Student: The target is a BON domain-containing protein from the Rhizobium/Agrobacterium group.

Target sequence: MVLRFQTSDDHGDCCGIGHSLASTRASVESALSAAPDLDSTEITVTILGSYVVLEGFVRARDDIARATDIAEDVVGKGHVQARMLRR

Starting minibinder: SARARKRAIVAEALGMFGRLIPELAEMEGEEAKRAIRKARRARRRARRLLARGRFDEIKRLLRREFPKDSEELPELISWAHFIIRLIENQ

Backbone model:
Amino acid sequence: MVLRFQTSDDHGDCCGIGHSLASTRASVESALSAAPDLDSTEITVTILGSYVVLEGFVRARDDIARATDIAEDVVGKGHVQARMLRR
Amino acid sequence: SARARKRAIVAEALGMFGRLIPELAEMEGEEAKRAIRKARRARRRARRLLARGRFDEIKRLLRREFPKDSEELPELISWAHFIIRLIENQ
């Protein structure tokens, strides 16, 4: 059960290698989809090391910041890198 | 291995940086072209250093070419420093 990313009583012996990547991506994708003020249909979530990379397109420039904030709520501040463009 | 994983992560990040550059060139004017040419040269050099496992040299290169206080294209600064963070945190 590693769907929750924000806190863990598990000491963290497994430093984010392998088995938690799919659950981290899914958690970020779910959080983006749940935001009613954000069209996330063209946002791709990629895991790279300990970071989440958001790629793709949004409708407005403010949506880049919004999507970044949402992803940071899941994975921690400073662990999100955005490569998104307005379209 | 940890070193092989680190090399692969940095290689992927340099690939993403490479894809960003032509998109910025289409969106930016003539004044941005110099910064974009610098970014292409820096990426090529970073890839050569990566092939030789010279992570500290990649960090020094990116800090020199893309200082945090630069007024150049912020997307280039952001990505250069993201790559530095990847190298430091792997």

All the structures and outcomes we discuss are computed predictions, not measurements.

In the first trial, does the binder's Arg3Leu substitution gain or lose predicted affinity compared with the starting design?

Tutor: Neither; predicted affinity is conserved. Position 3, in helix 1, makes no lasting contact with the target as arginine or leucine. Elsewhere, binder Trp79 gains a hydrogen bond to the backbone of target Ala82, without evident benefit. The starting design remains the reference, the best design so far, on which each trial builds.

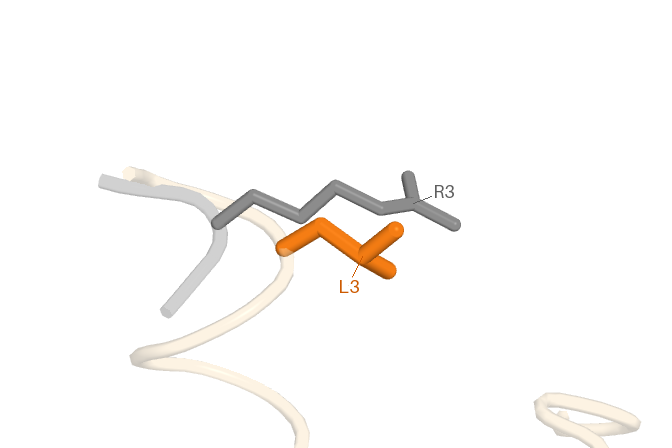
Arg3Leu, with the old side chain in gray and the new in orange; target residues, otherwise blue, are too distant to appear. Only one of the repeated predictions is pictured each time, with dashes for its possible hydrogen bonds; the discussion ignores those that don't recur across predictions.

Student: Is the target predicted to be bound less tightly after Ile9Met?

Tutor: No, about equally tightly. Ile9, in helix 1, rests against target Leu48, and methionine does the same. Either hydrophobic side chain seems able to cover that leucine. The reference keeps isoleucine.

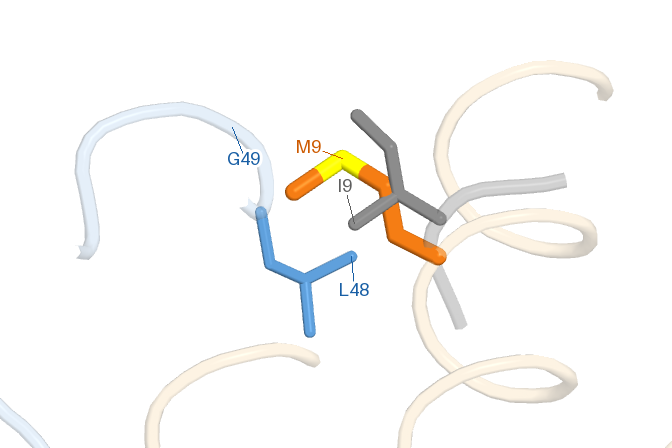
Ile9Met beside target Leu48 and Gly49.

Student: Is the Leu86Arg variant modelled as a poorer binder than the reference?

Tutor: Yes, a far poorer one. Leu86, in helix 4, packs against target Tyr51, whereas the arginine variant cannot be placed reliably on the target. A charged group is probably a poor replacement in this nonpolar contact.

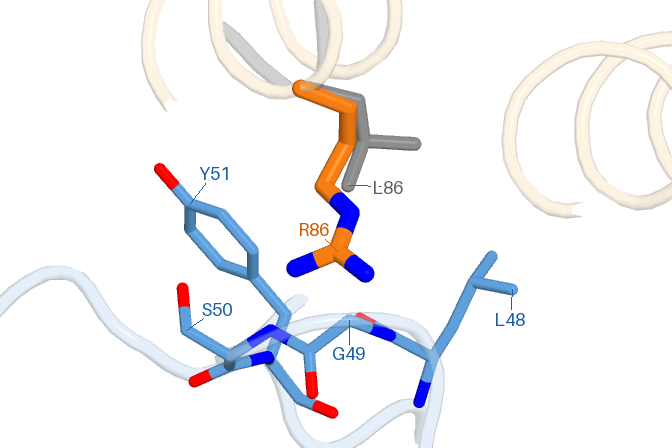
Leu86Arg laid onto the earlier design's pose, with target Leu48, Gly49, Ser50 and Tyr51.

Student: Would Ile9Lys be expected to raise or lower binding?

Tutor: Lower it, most likely. Where isoleucine meets target Leu48, lysine leaves the binding arrangement uncertain. Since the long, flexible methionine is tolerated here, the charge is the likelier problem.

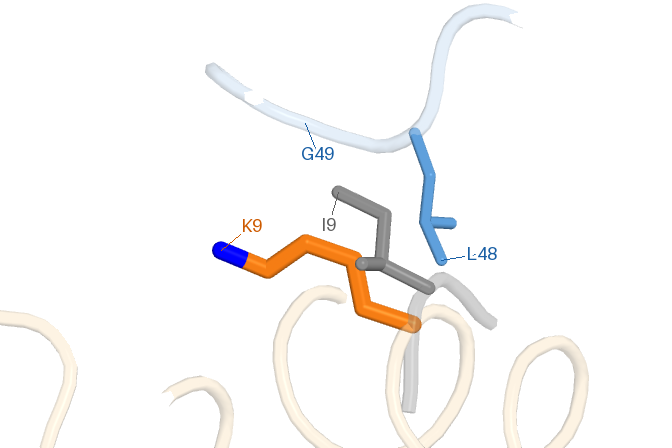
Ile9Lys near target Leu48 and Gly49.

Student: Would Ala13Thr count as an affinity-maturing change?

Tutor: No, it erodes predicted affinity. Both residues, in helix 1, only graze target Leu48, so the contacts don't explain the loss. One possibility is that threonine, which branches close to the backbone, suits the helix less well. Alanine stays.

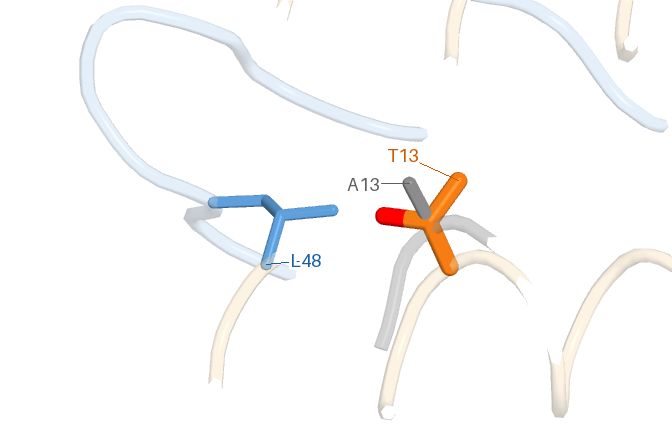
Ala13Thr next to target Leu48.

Student: Does the Phe82Gln variant gain or lose affinity compared with the reference?

Tutor: It is predicted to lose a great deal. From helix 4, Phe82 nestles among target Leu48, Tyr51, Val53 and Gln81. With glutamine, no dependable complex emerges. That largely hydrophobic patch appears to need a broad nonpolar surface, which an amide cannot supply.

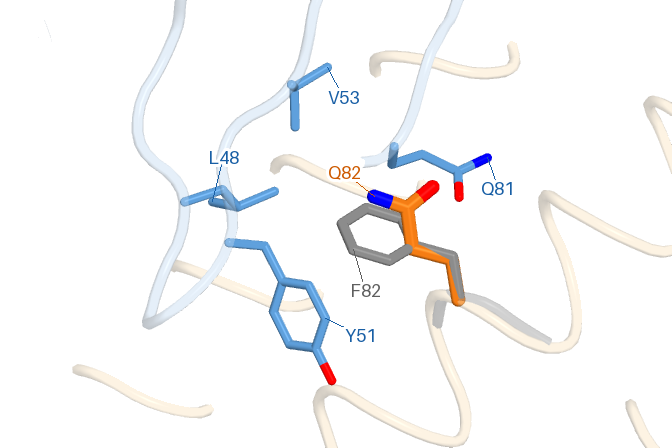
Phe82Gln superimposed on the earlier design's pose, with target Leu48, Tyr51, Val53 and Gln81.

Student: Will the target be bound less tightly after Arg5Tyr?

Tutor: No, about as tightly, by the prediction. Either residue at this helix 1 position just brushes target Gly49. Binder Met27 loses its contact with target Leu85, at no apparent cost. The reference is unchanged.

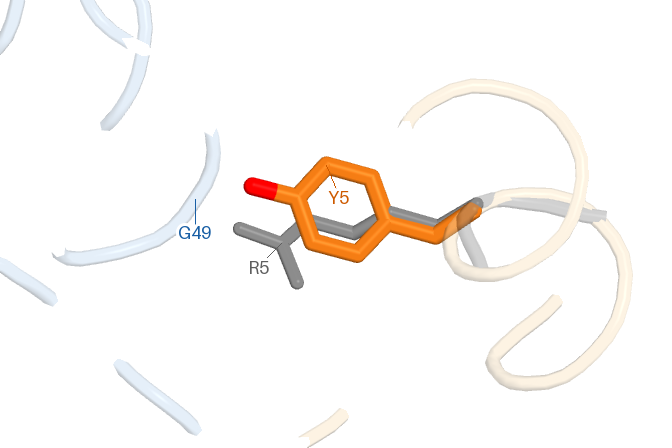
Arg5Tyr near target Gly49, with the old binder laid onto the new pose.

Student: Is the Arg85Lys variant a poorer binder than the reference?

Tutor: No, it is predicted to be a better one. Binder Arg85, in helix 4, only skims target Tyr51 and Gln81, while lysine settles against Tyr51. Binder Glu75 also gains a contact with target Leu85. The charge is the same, so the benefit may come from shape, with lysine's slimmer chain fitting the ring more readily. This variant becomes the reference.

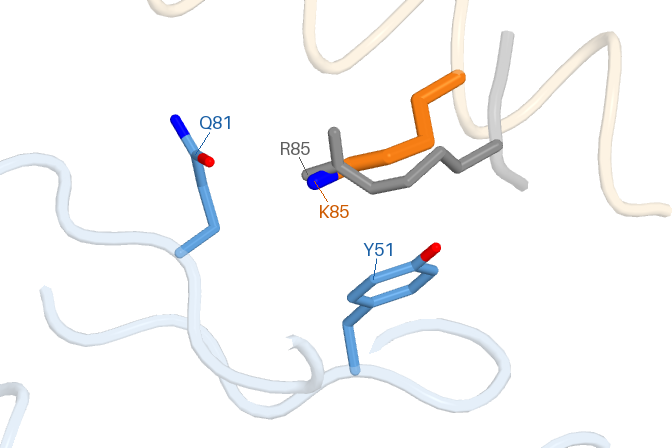
Arg85Lys with target Tyr51 and Gln81.

Student: Would Ile9Glu, Leu20Gly, Lys85Leu and Asn89His together be expected to raise or lower binding?

Tutor: Lower it sharply, most likely. In the reference's helix 1, Ile9 touches target Leu48, and Leu20 lies against target Arg83 and Leu85. In helix 4, Lys85 leans on target Tyr51, and Asn89 hydrogen-bonds to that tyrosine. The variant has no trustworthy placement. A charge beside a leucine or a flexible glycine within a helix could each hurt, but this trial cannot apportion blame.

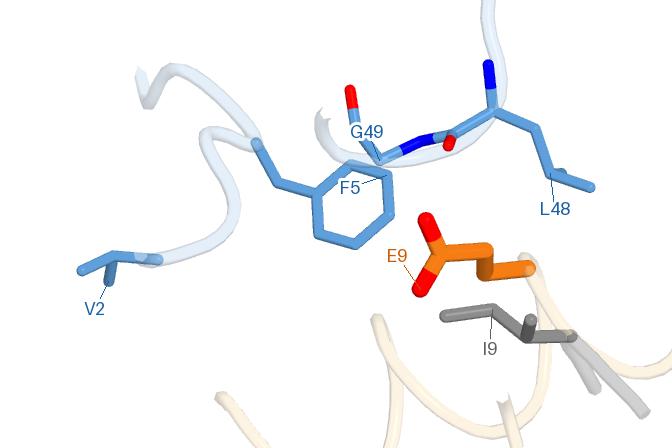
Ile9Glu with target Val2, Phe5, Leu48 and Gly49.

Student: Would Trp79Phe be considered an affinity-maturing change?

Tutor: Yes, it improves computed affinity. Trp79, in helix 4, contacts target Val53, Gln81 and Arg83. Phenylalanine keeps Gln81 and Arg83, while binder Met16 picks up Val53, a contact it also has in the starting design. The smaller ring may let its neighbours fit more closely. Phe79 joins Lys85 in the new reference.

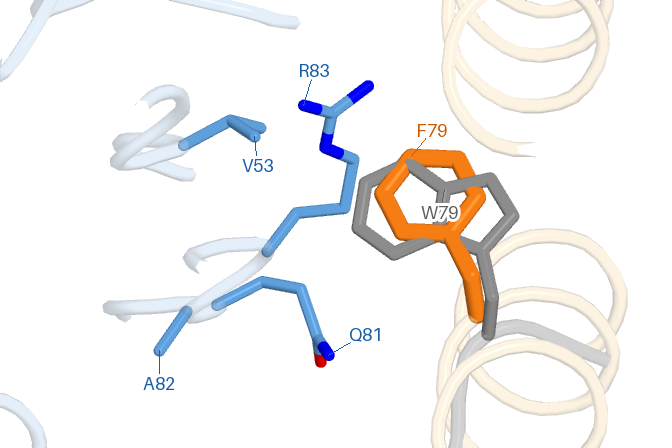
Trp79Phe among target Val53, Gln81, Ala82 and Arg83.

Student: Does the Ser78Tyr variant gain or lose affinity?

Tutor: Neither; modelled affinity holds about level. Ser78, in helix 4, hydrogen-bonds to target Gln81, and tyrosine finds no stable partner on the target. That bond seems to add little, perhaps because water can satisfy the same groups. The reference keeps serine.

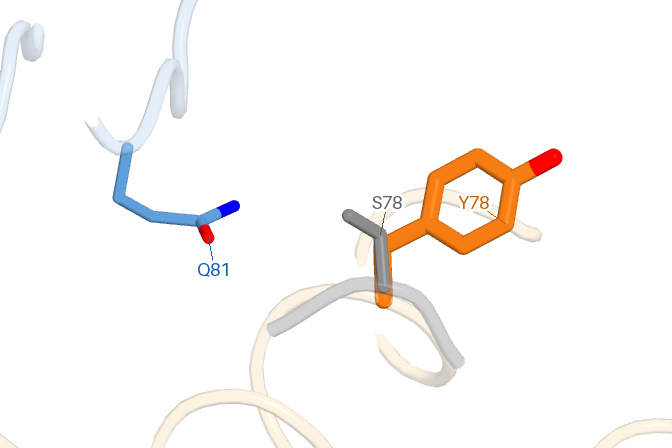
Ser78Tyr beside target Gln81.

Student: Will the target be bound less tightly after Ala11Ser, Pro22Asn, Lys33Arg and Arg45Glu together?

Tutor: No, more tightly, according to the prediction. Positions 11 and 22 lie in helix 1, and 33 and 45 in helix 2. None consistently touches the target before or after, so contacts offer no explanation. Removing a proline might steady helix 1, but no single substitution can take the credit. All four pass into the reference.

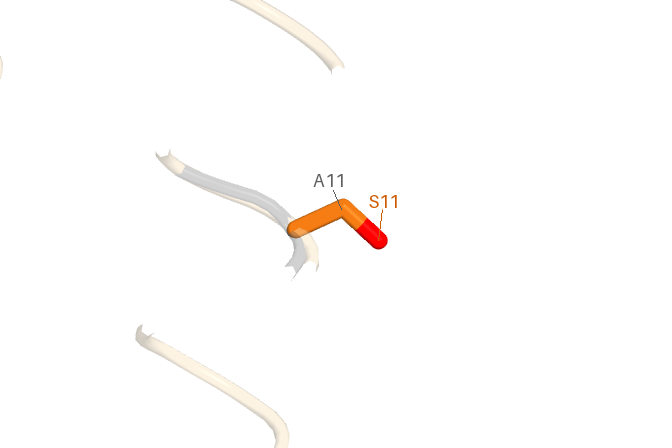
Ala11Ser, with the old binder laid onto the new pose and no target residue near enough to draw.

Student: Is the variant with Ile9Ser, Met16Glu, Lys85Ile and Gln90Ile a poorer binder than the reference?

Tutor: Yes, it is predicted to be much poorer. Met16, in helix 1, normally spreads across target Thr46, Leu48, Val53 and Glu55. Binder Ile9 and Lys85 meet target Leu48 and Tyr51 respectively, while Gln90, in the binder's terminal loop, has no regular contact. The variant's position on the target is unresolved. Glutamate at 16 would bring a negative charge to nonpolar residues and another glutamate, a plausible cause, though the other substitutions may contribute.

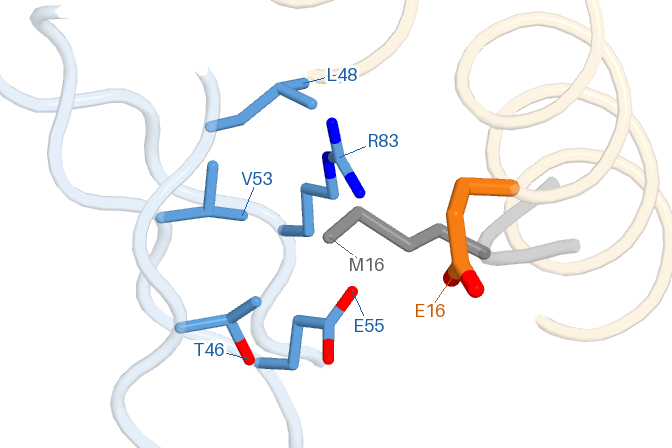
Met16Glu with target Thr46, Leu48, Val53, Glu55 and Arg83.

Student: Relative to the reference, would Leu20Asn be expected to raise or lower binding?

Tutor: Lower it, most likely, and by a lot. Binder Leu20 reaches both Arg83 and Leu85 in a target loop, but asparagine retains only Arg83. This suggests that the hydrophobic contact between the leucines matters, and that a small polar side chain cannot stand in.

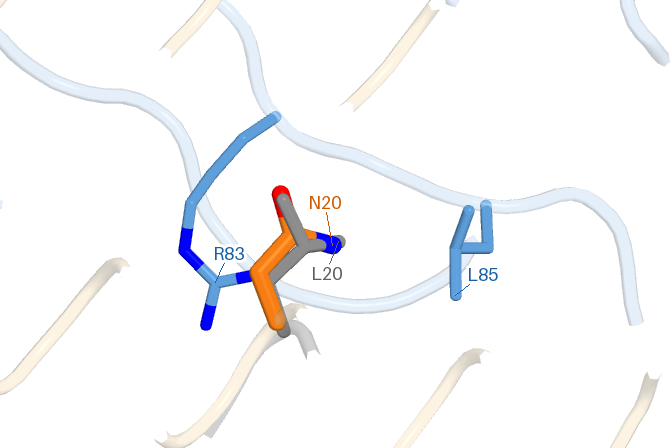
Leu20Asn near target Arg83 and Leu85.

Student: Would Arg19Pro mature affinity?

Tutor: No, it severely erodes predicted affinity. Binder Arg19 forms a salt bridge with target Glu55, whereas proline merely grazes target Arg83. Proline also lacks the backbone hydrogen needed for helical hydrogen bonding, so the loss could reflect the missing charge pair, a distorted helix 1, or both.

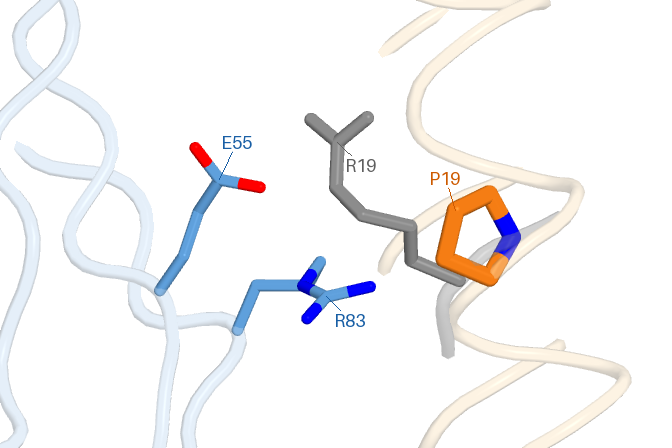
Arg19Pro with target Glu55 and Arg83.

Student: Does the Phe82Glu variant gain or lose affinity?

Tutor: It loses heavily in the prediction. The ring's packing against target Leu48, Tyr51, Val53 and Gln81 gives way to a complex too uncertain to interpret. Neutral glutamine also fares very badly here, so the shared cause is probably the missing hydrophobic ring rather than charge alone.

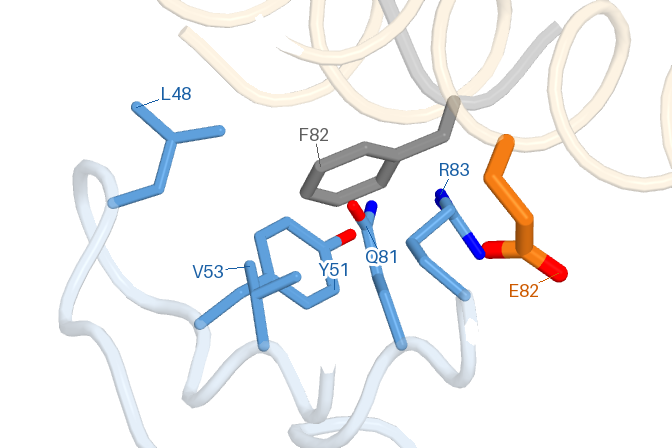
Phe82Glu among target Leu48, Tyr51, Val53, Gln81 and Arg83.

Student: Will the target be bound less tightly after Glu75Met?

Tutor: No, it is expected to be bound about equally tightly. Glu75, in helix 4, rests on target Leu85, and methionine reaches target Arg83 as well. The added contact brings no clear advantage, so the reference keeps glutamate.

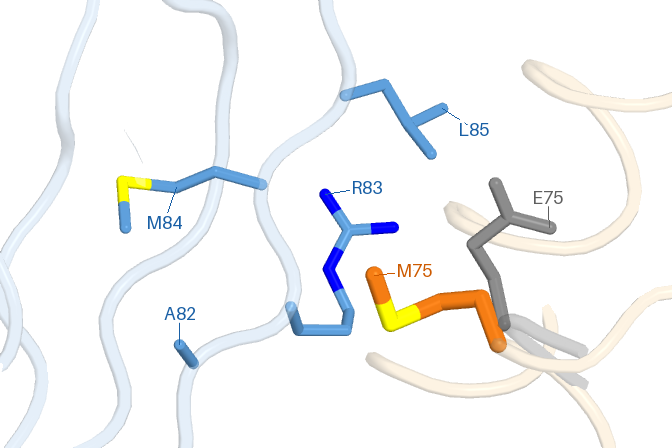
Glu75Met beside target Ala82, Arg83, Met84 and Leu85.

Student: Which design comes out best overall?

Tutor: The one carrying Arg85Lys, Trp79Phe, Ala11Ser, Pro22Asn, Lys33Arg and Arg45Glu. It is predicted to bind far better than the starting design, and its interface is modelled with confidence.

Final sequence: SARARKRAIVSEALGMFGRLINELAEMEGEEARRAIRKARRARREARRLLARGRFDEIKRLLRREFPKDSEELPELISFAHFIIKLIENQ

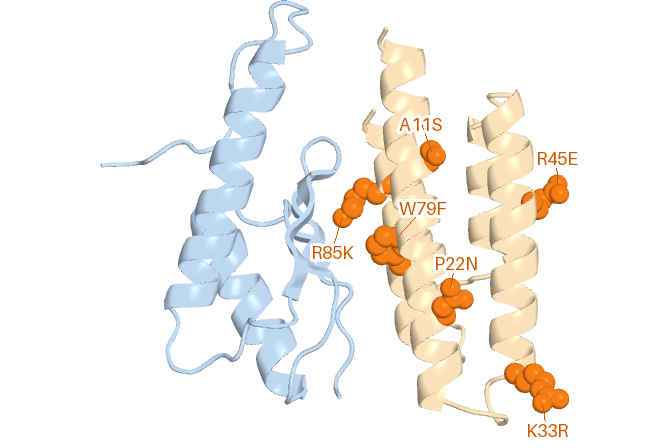
The final complex, with the target in pale blue, the binder in pale orange and side chains that differ from the start as orange spheres.

Student: What does this target want from a binder?

Tutor: The predictions favor hydrophobic side chains from helices 1 and 4 covering the target's strands around Leu48, Tyr51 and Val53. On the binder, that means the aromatic Phe82, the aliphatic Leu86, isoleucine or methionine at 9, and probably Met16, although it is never changed alone. Binder Leu20 extends this packing to the target loop bearing Arg83 and Leu85. Fit appears to matter more than bulk, with phenylalanine favored over tryptophan at binder position 79, lysine over arginine at 85, and alanine over threonine at 13.

Around that core, the favored design pairs binder Arg19 with target Glu55 and binder Glu23 with target Arg83, and hydrogen-bonds binder Asn89 to target Tyr51. Of these, only Arg19 is probed individually. Binder positions 3, 5, 75 and 78 tolerate the substitutions tried. The predictions argue against proline at binder position 19, and against charged or polar replacements for the hydrophobic residues at 9, 20, 82 and 86.